# Substitutions in a nanobody directed at Giardia intestinalis Sentrin

The target was Sentrin from Giardia intestinalis.

Target sequence: MDDEGDVPPIERKPEAEVKPEQAQKIMIKVSDEHENAICFKVKMTTALSKVFDAYCSKNSLQRGDVRFYFNGARVSDTATPKSLDMAENDIIEVMRNQIGGH

Starting nanobody, numbered sequentially along the chain: EVQLLESGGGEVQPGGSLRLSCAASGFTISDYDQSWYRQAPGKQREWVSTIRKDGTTLYAESVKGRFTISRDNAKNTLYLQMSSLRAEDTAVYYCATPEPLSDGDVSEALIYWGQGTLVTVKP

The predicted pose of the binder on its target:
Amino acid sequence: MDDEGDVPPIERKPEAEVKPEQAQKIMIKVSDEHENAICFKVKMTTALSKVFDAYCSKNSLQRGDVRFYFNGARVSDTATPKSLDMAENDIIEVMRNQIGGH
Amino acid sequence: EVQLLESGGGEVQPGGSLRLSCAASGFTISDYDQSWYRQAPGKQREWVSTIRKDGTTLYAESVKGRFTISRDNAKNTLYLQMSSLRAEDTAVYYCATPEPLSDGDVSEALIYWGQGTLVTVKP
Repeated sequence: MDDEGDVPPIERKPEAEVKPEQAQKIMIKVSDEHENAICFKVKMTTALSKVFDAYCSKNSLQRGDVRFYFNGARVSDTATPKSLDMAENDIIEVMRNQIGGH
Repeated sequence: EVQLLESGGGEVQPGGSLRLSCAASGFTISDYDQSWYRQAPGKQREWVSTIRKDGTTLYAESVKGRFTISRDNAKNTLYLQMSSLRAEDTAVYYCATPEPLSDGDVSEALIYWGQGTLVTVKP
């Protein structure tokens, strides 16, 4: 009682429309006004807060002492490269709190 | 000691060809993505082409069909074959290697740059 319904699939076009955007990594730059730039490889679906935490740790900054911007808009902690439609080599700008706020 | 050394630049007529080389030392190029960038006078550095460690090649739209990136893992050397050169291809060309410092969802990458090789396409 063998259930051998295994039909060989027809030859599909070799077009590789299997770019799983959720697994794709891009390189982005995080740069402040004082030329402190760090490059990160980041999955498209990863929260950018993880990038911001890594930036702050590397520069010995408190997370509350900086703000991050993409295309002039402040980036929320839940934003991802995918949600912001970021591409390879896009830049996130860092503004340090020089006005006394945390 | 990581080093990248570009060579092969020079002057060429429009429609001509050049092959750039980037000799790497201090690391194995097949372990990383390898890229070419270029910078024309007064402009920002722009991405040209990448060969991923799995061999996948990617090109900027402005060079597709004219440039071919390749590597020779035995010589630890990256290449850029340029053909059908145009005046707008005049630039200093750099090879670049991003080295991810960890393998998580977020990894700082240290970018190693060569010193550049000048390509001049005469008007």

All structures and effects on binding are a computational model's estimates, not measurements.

## Step 1. D33Q

With D33Q in CDR1, the binder was predicted to bind the target less avidly than the starting design. The substitution replaced a negative charge with a longer, neutral amide. Neither version could be placed reliably on the target, so no contact explained the difference. The starting sequence remained the working design.

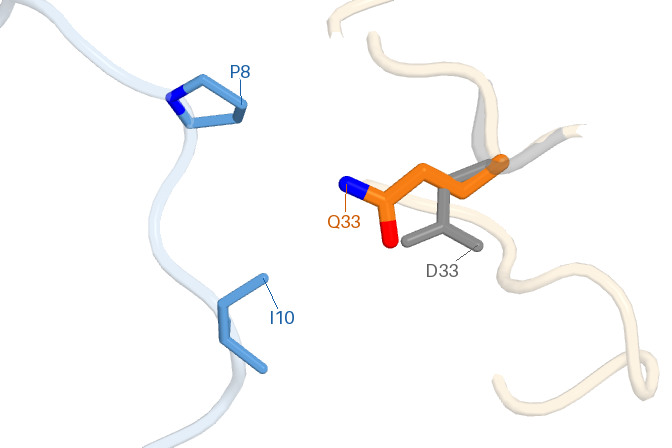
D33Q near target P8 and I10, with the earlier binder overlaid on the variant's pose (old side chain gray, new one orange, target residues blue). Here and below, any dashes link polar atoms that lie close in one sampled model; a bond that most other predictions lack is treated as absent in the text.

## Step 2. E108M and A109I

In the presence of E108M and A109I, predicted binding appeared diminished. Both substitutions made CDR3 more hydrophobic, but the binder's position was uncertain before and after. Their separate effects could not be resolved, and neither was kept.

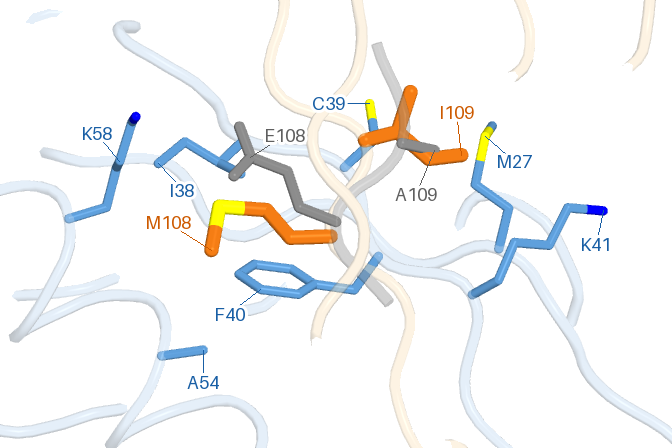
E108M and A109I with target M27, I38, C39, F40, K41, A54 and K58.

## Step 3. Q34N

Taken alone, the Q34N variant was expected to bind less tightly than the working design. This CDR1 substitution preserved the amide and shortened the side chain by one methylene group. With no dependable complex for either sequence, the cause remained open, and Q34 was retained.

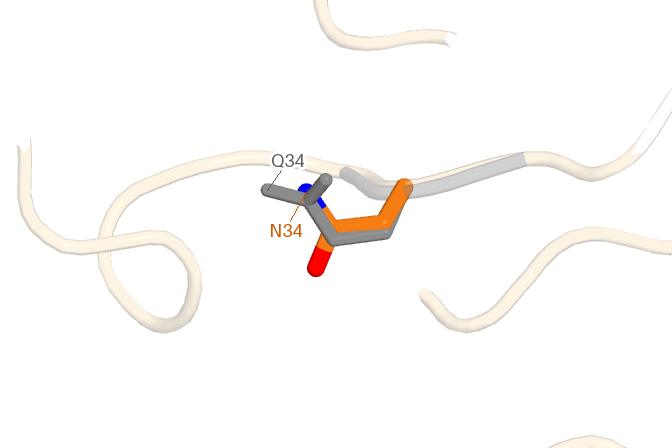
Q34N, with the earlier binder overlaid on the variant's pose and no target residue near enough to draw.

## Step 4. D105R

Our calculations indicated that D105R disfavored complex formation. It reversed a charge in CDR3, exchanging a short acid for a long basic side chain. Neither binder adopted a well-defined binding mode from which to read contacts, and the substitution was dropped.

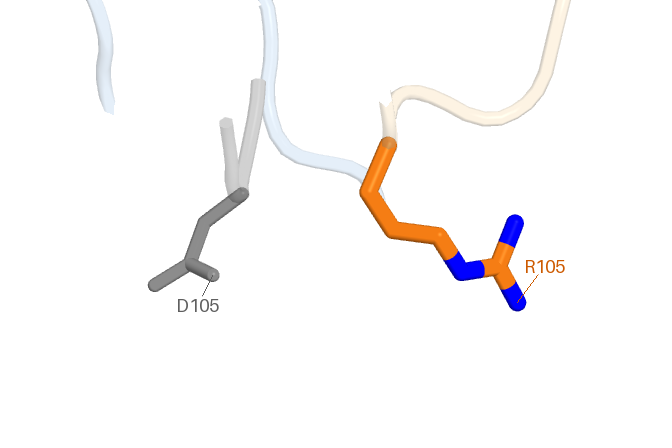
D105R, with the earlier binder superimposed on the variant's pose and no target residue within drawing range.

## Step 5. E108Y

In the model, E108Y rendered the binder less sticky toward the target. A bulky aromatic ring took the place of a flexible acid in CDR3. The placement on the target stayed unresolved, leaving no structural explanation, and the working design kept E108.

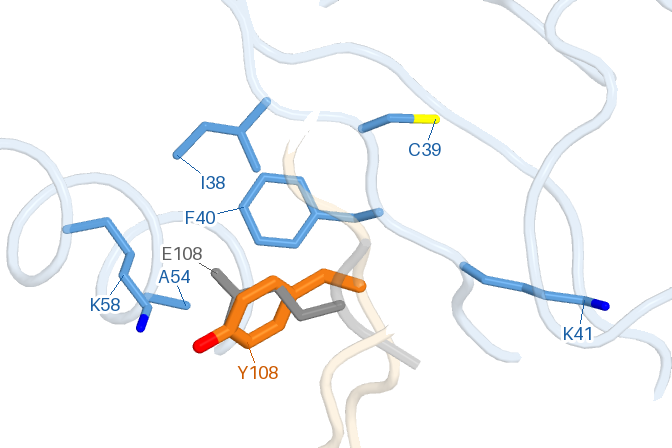
E108Y with target I38, C39, F40, K41, A54 and K58, the earlier binder overlaid on the variant's pose.

## Step 6. V106Y and S107G

With V106Y and S107G, the binder was predicted to bind less avidly. The pair enlarged one CDR3 side chain and removed its neighbor, probably making the backbone more flexible. There were no trustworthy contacts to compare, and both substitutions were discarded.

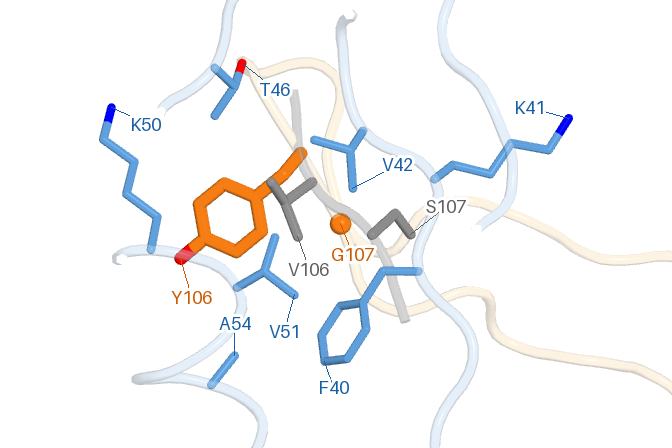
V106Y and S107G with target F40, K41, V42, T46, K50, V51 and A54.

## Step 7. A109V

In the presence of A109V, predicted binding appeared greatly enhanced. Whereas the alanine version had no settled position, the variant formed a well-defined complex. Binder V109, in CDR3, rested against target M27, C39, F40 and K41, and its backbone hydrogen-bonded to that of C39.

These target residues lie in β-strands. Valine favors an extended backbone and offers more nonpolar surface than alanine, so it plausibly helped CDR3 pair with a target strand while covering a hydrophobic patch. The A109V variant became the working design.

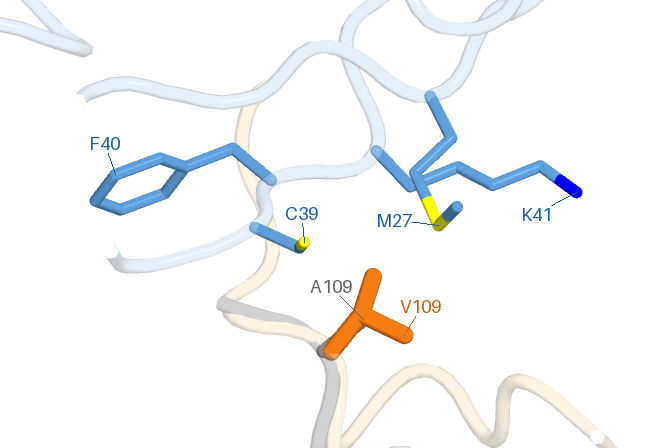
A109V with target M27, C39, F40 and K41.

## Step 8. E108D

Taken alone, the E108D variant was expected to bind far less tightly than the working design. Binder E108 had lain against target I38 and formed a salt bridge with K58 on the target's helix. With aspartate, the complex was no longer reliably defined. Because the charge was unchanged, the result suggested that glutamate's extra length was needed to cover I38 and reach K58. E108 was retained.

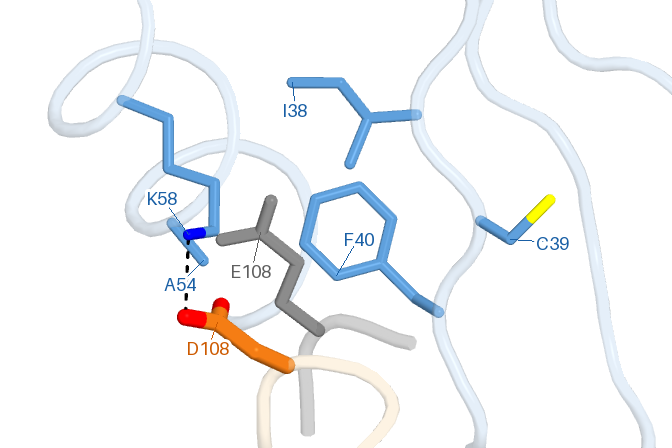
E108D with target I38, C39, F40, A54 and K58.

## Step 9. D105S

Our calculations indicated that D105S strongly disfavored complex formation. Binder D105 had formed salt bridges with target K43 and K50, and had also met K43 through packing and a hydrogen bond between backbones. The serine variant had no dependable placement and was rejected. Serine could in principle keep the backbone bond, so the missing negative charge beside the lysines was the likelier cause.

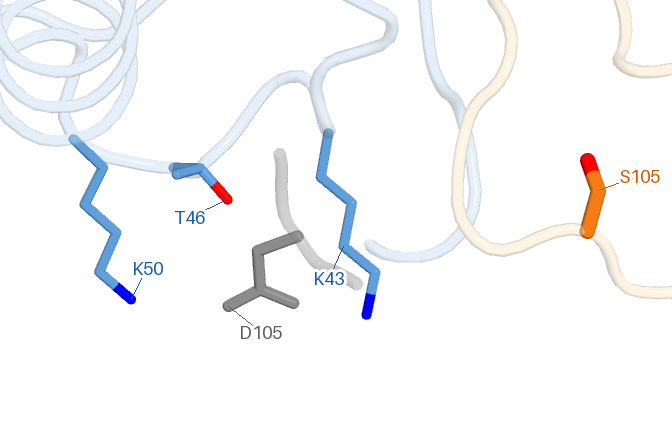
D105S with target K43, T46 and K50, the variant overlaid on the earlier design's pose.

## Step 10. S107R and I111L

In the model, S107R and I111L together rendered the binder much less sticky toward the target. In CDR3, S107 had shared a backbone hydrogen bond with target K41, while I111 had contacted target M27 and C39. The variant lost its defined binding mode. Arginine may have been repelled by K41, or leucine's different branching may have spoiled the fit, but the step could not distinguish these possibilities. Neither substitution was kept.

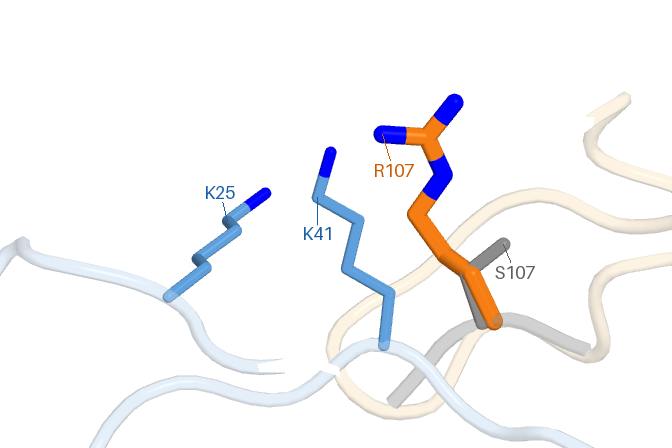
S107R with target K25 and K41.

## Step 11. D33W and S107E

With D33W and S107E, the binder was predicted to bind far less avidly. Binder D33 had formed a salt bridge with target K41, although it also sat near the like charge of target E88. Tryptophan removed that acid and added bulk, while glutamate put an acid at the position whose backbone had bonded to K41. The resulting binder could not be positioned with confidence. Either change could have been responsible, and both were dropped.

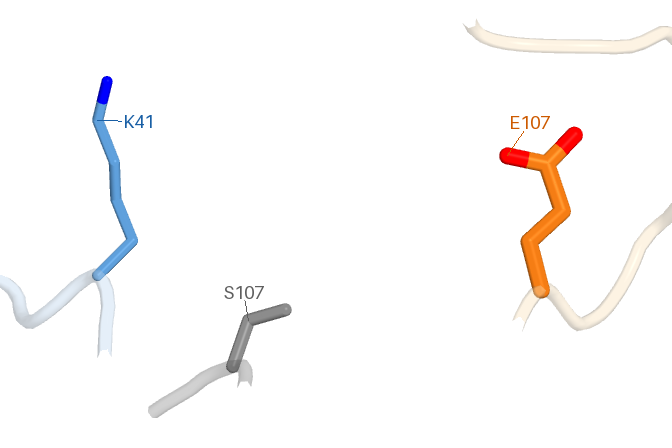
S107E with target K41, the variant overlaid on the earlier design's pose.

## Step 12. S107F

In the presence of S107F, predicted binding appeared sharply diminished. The arrangement in which binder S107 paired with the backbone of target K41 gave way to an uncertain one. Although that bond did not involve the side chain, a large ring may have prevented the close approach it required. This reading was compatible with the arginine and glutamate variants, while the earlier glycine pair gave no sign that smallness alone sufficed. S107 stayed.

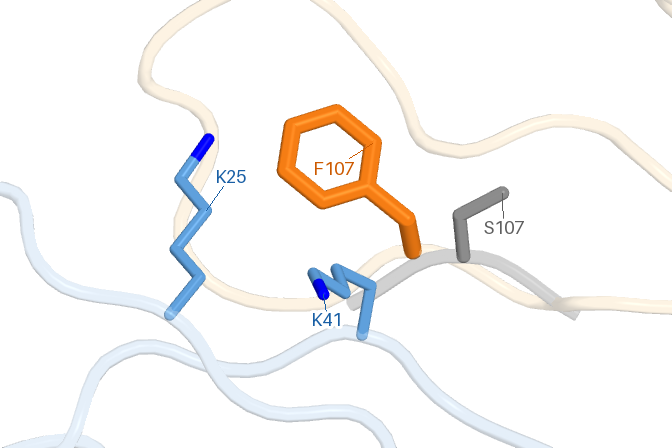
S107F with target K25 and K41.

## Step 13. R52G

Taken alone, the R52G variant was expected to bind about as tightly as the working design. Binder R52, in CDR2, had formed a salt bridge with target E88, whereas glycine made no persistent contact. The packing of binder P98 against target M27 and the hydrogen bond from the backbone of binder D103 to target K25 also disappeared. These interactions apparently added little net stability, perhaps because polar contacts must compete with water. With no clear gain, R52 was retained.

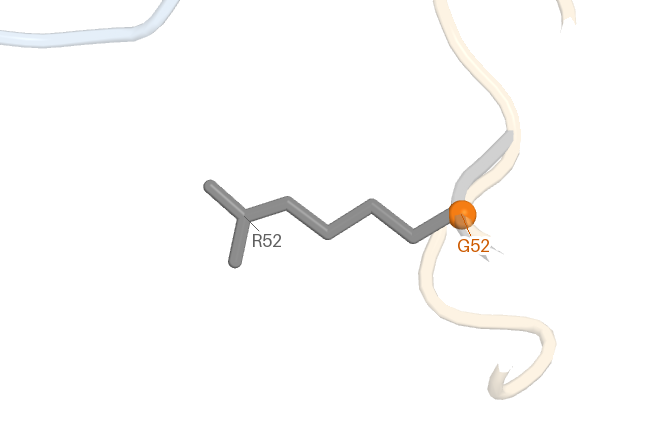
R52G, with the earlier binder overlaid on the variant's pose and no target residue close enough to show.

## Step 14. V109F

Our calculations indicated that V109F strongly disfavored complex formation. Valine had fitted against target M27, C39, F40 and K41, but the phenylalanine variant found no reliable position. The ring was probably too large to occupy that site while preserving the backbone bond to C39. Together with the alanine result, this pointed to a need for a particular size and shape beyond hydrophobicity. V109 was kept.

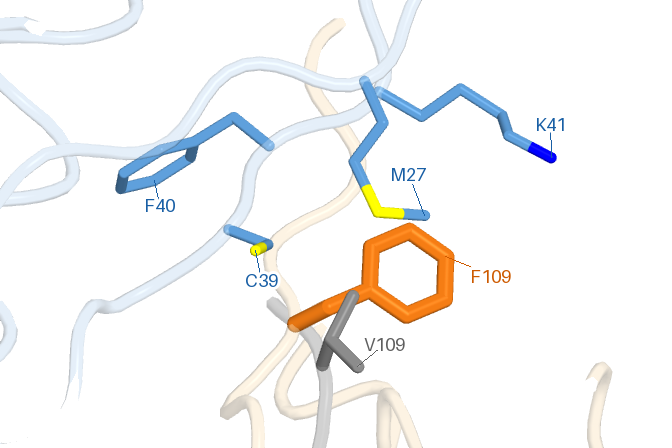
V109F with target M27, C39, F40 and K41.

## Step 15. E99V

In the model, E99V rendered the binder stickier toward the target. Neither residue at this CDR3 position touched the target consistently, so direct contacts did not explain the gain. Elsewhere, binder E108 acquired packing against target K58, its salt-bridge partner. Valine may have acted indirectly by changing the loop's preferred shape or charge. E99V joined A109V in the working design.

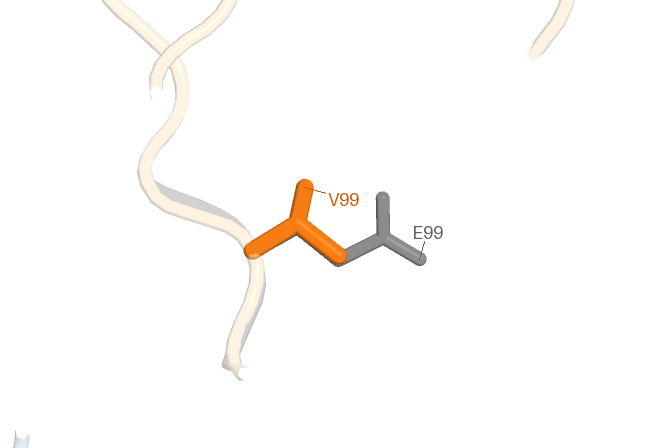
E99V, with no target residue near enough to draw.

## Step 16. P98L and G104Q

With P98L and G104Q, the binder was predicted to bind more avidly. Both CDR3 positions kept their partners: L98 lay against target M27 as proline had, and Q104 preserved glycine's backbone hydrogen bond to target K25. Meanwhile, binder D105 lost its salt bridge with target K50, and binder E108 and I111 ceased to pack against target K58 and M27, respectively.

The contacts therefore did not account for the improvement. Leucine may have suited the methionine better, or replacing glycine may have steadied the loop, but neither substitution was tested alone. Both were carried forward.

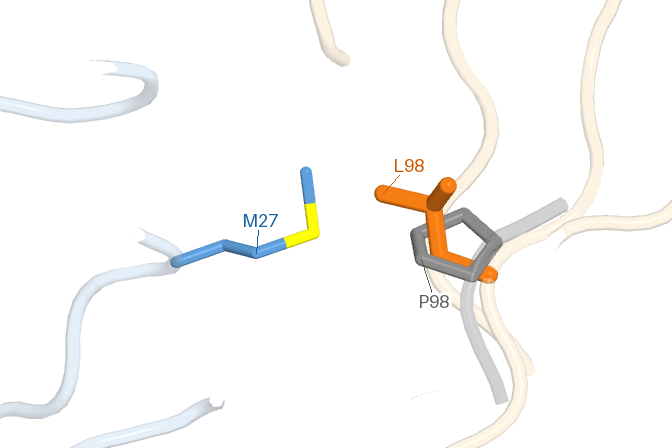
P98L with target M27.

## Final design and the target's preferences

The best design combined P98L, E99V, G104Q and A109V. It was predicted to bind far better than the starting design, through a confidently modelled interface.

Final sequence: EVQLLESGGGEVQPGGSLRLSCAASGFTISDYDQSWYRQAPGKQREWVSTIRKDGTTLYAESVKGRFTISRDNAKNTLYLQMSSLRAEDTAVYYCATLVPLSDQDVSEVLIYWGQGTLVTVKP

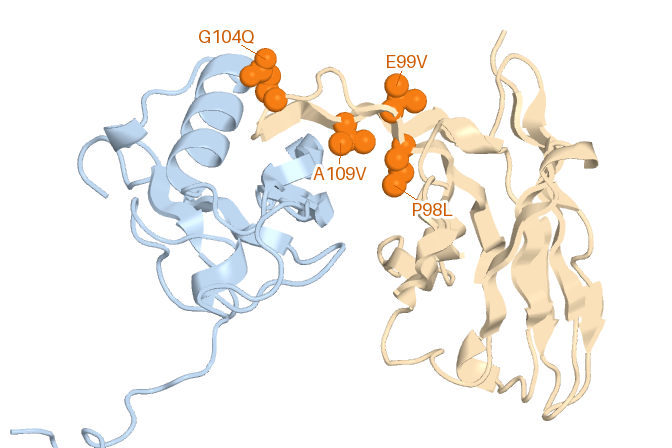
The whole final complex, with the target pale blue, the binder pale orange and side chains that differ from the start as orange spheres.

The predictions favored a CDR3 running along the target's strand, with the backbones of binder D105, S107 and V109 bonded to those of target K43, K41 and C39. Among the residues tried, they preferred a compact, branched valine at 109, a small serine at 107, an acid at 105 beside target K43, and a glutamate at 108 long enough to contact target I38 and K58. Binder V106 supplied nonpolar packing against target F40, K50 and V51. Valine was also favored over glutamate at 99, as was the pairing of L98, against target M27, with Q104.

Outside CDR3, binder D33 formed a salt bridge with target K41, while binder Y37, W47 and L58 engaged the target's E88–N89 loop. Binder R52 reached target E88 and the backbone of K25 but appeared dispensable. The predictions argued most strongly against bulky aromatic residues at 107 or 109, a shortened acid at 108, and loss of the negative charge at 105.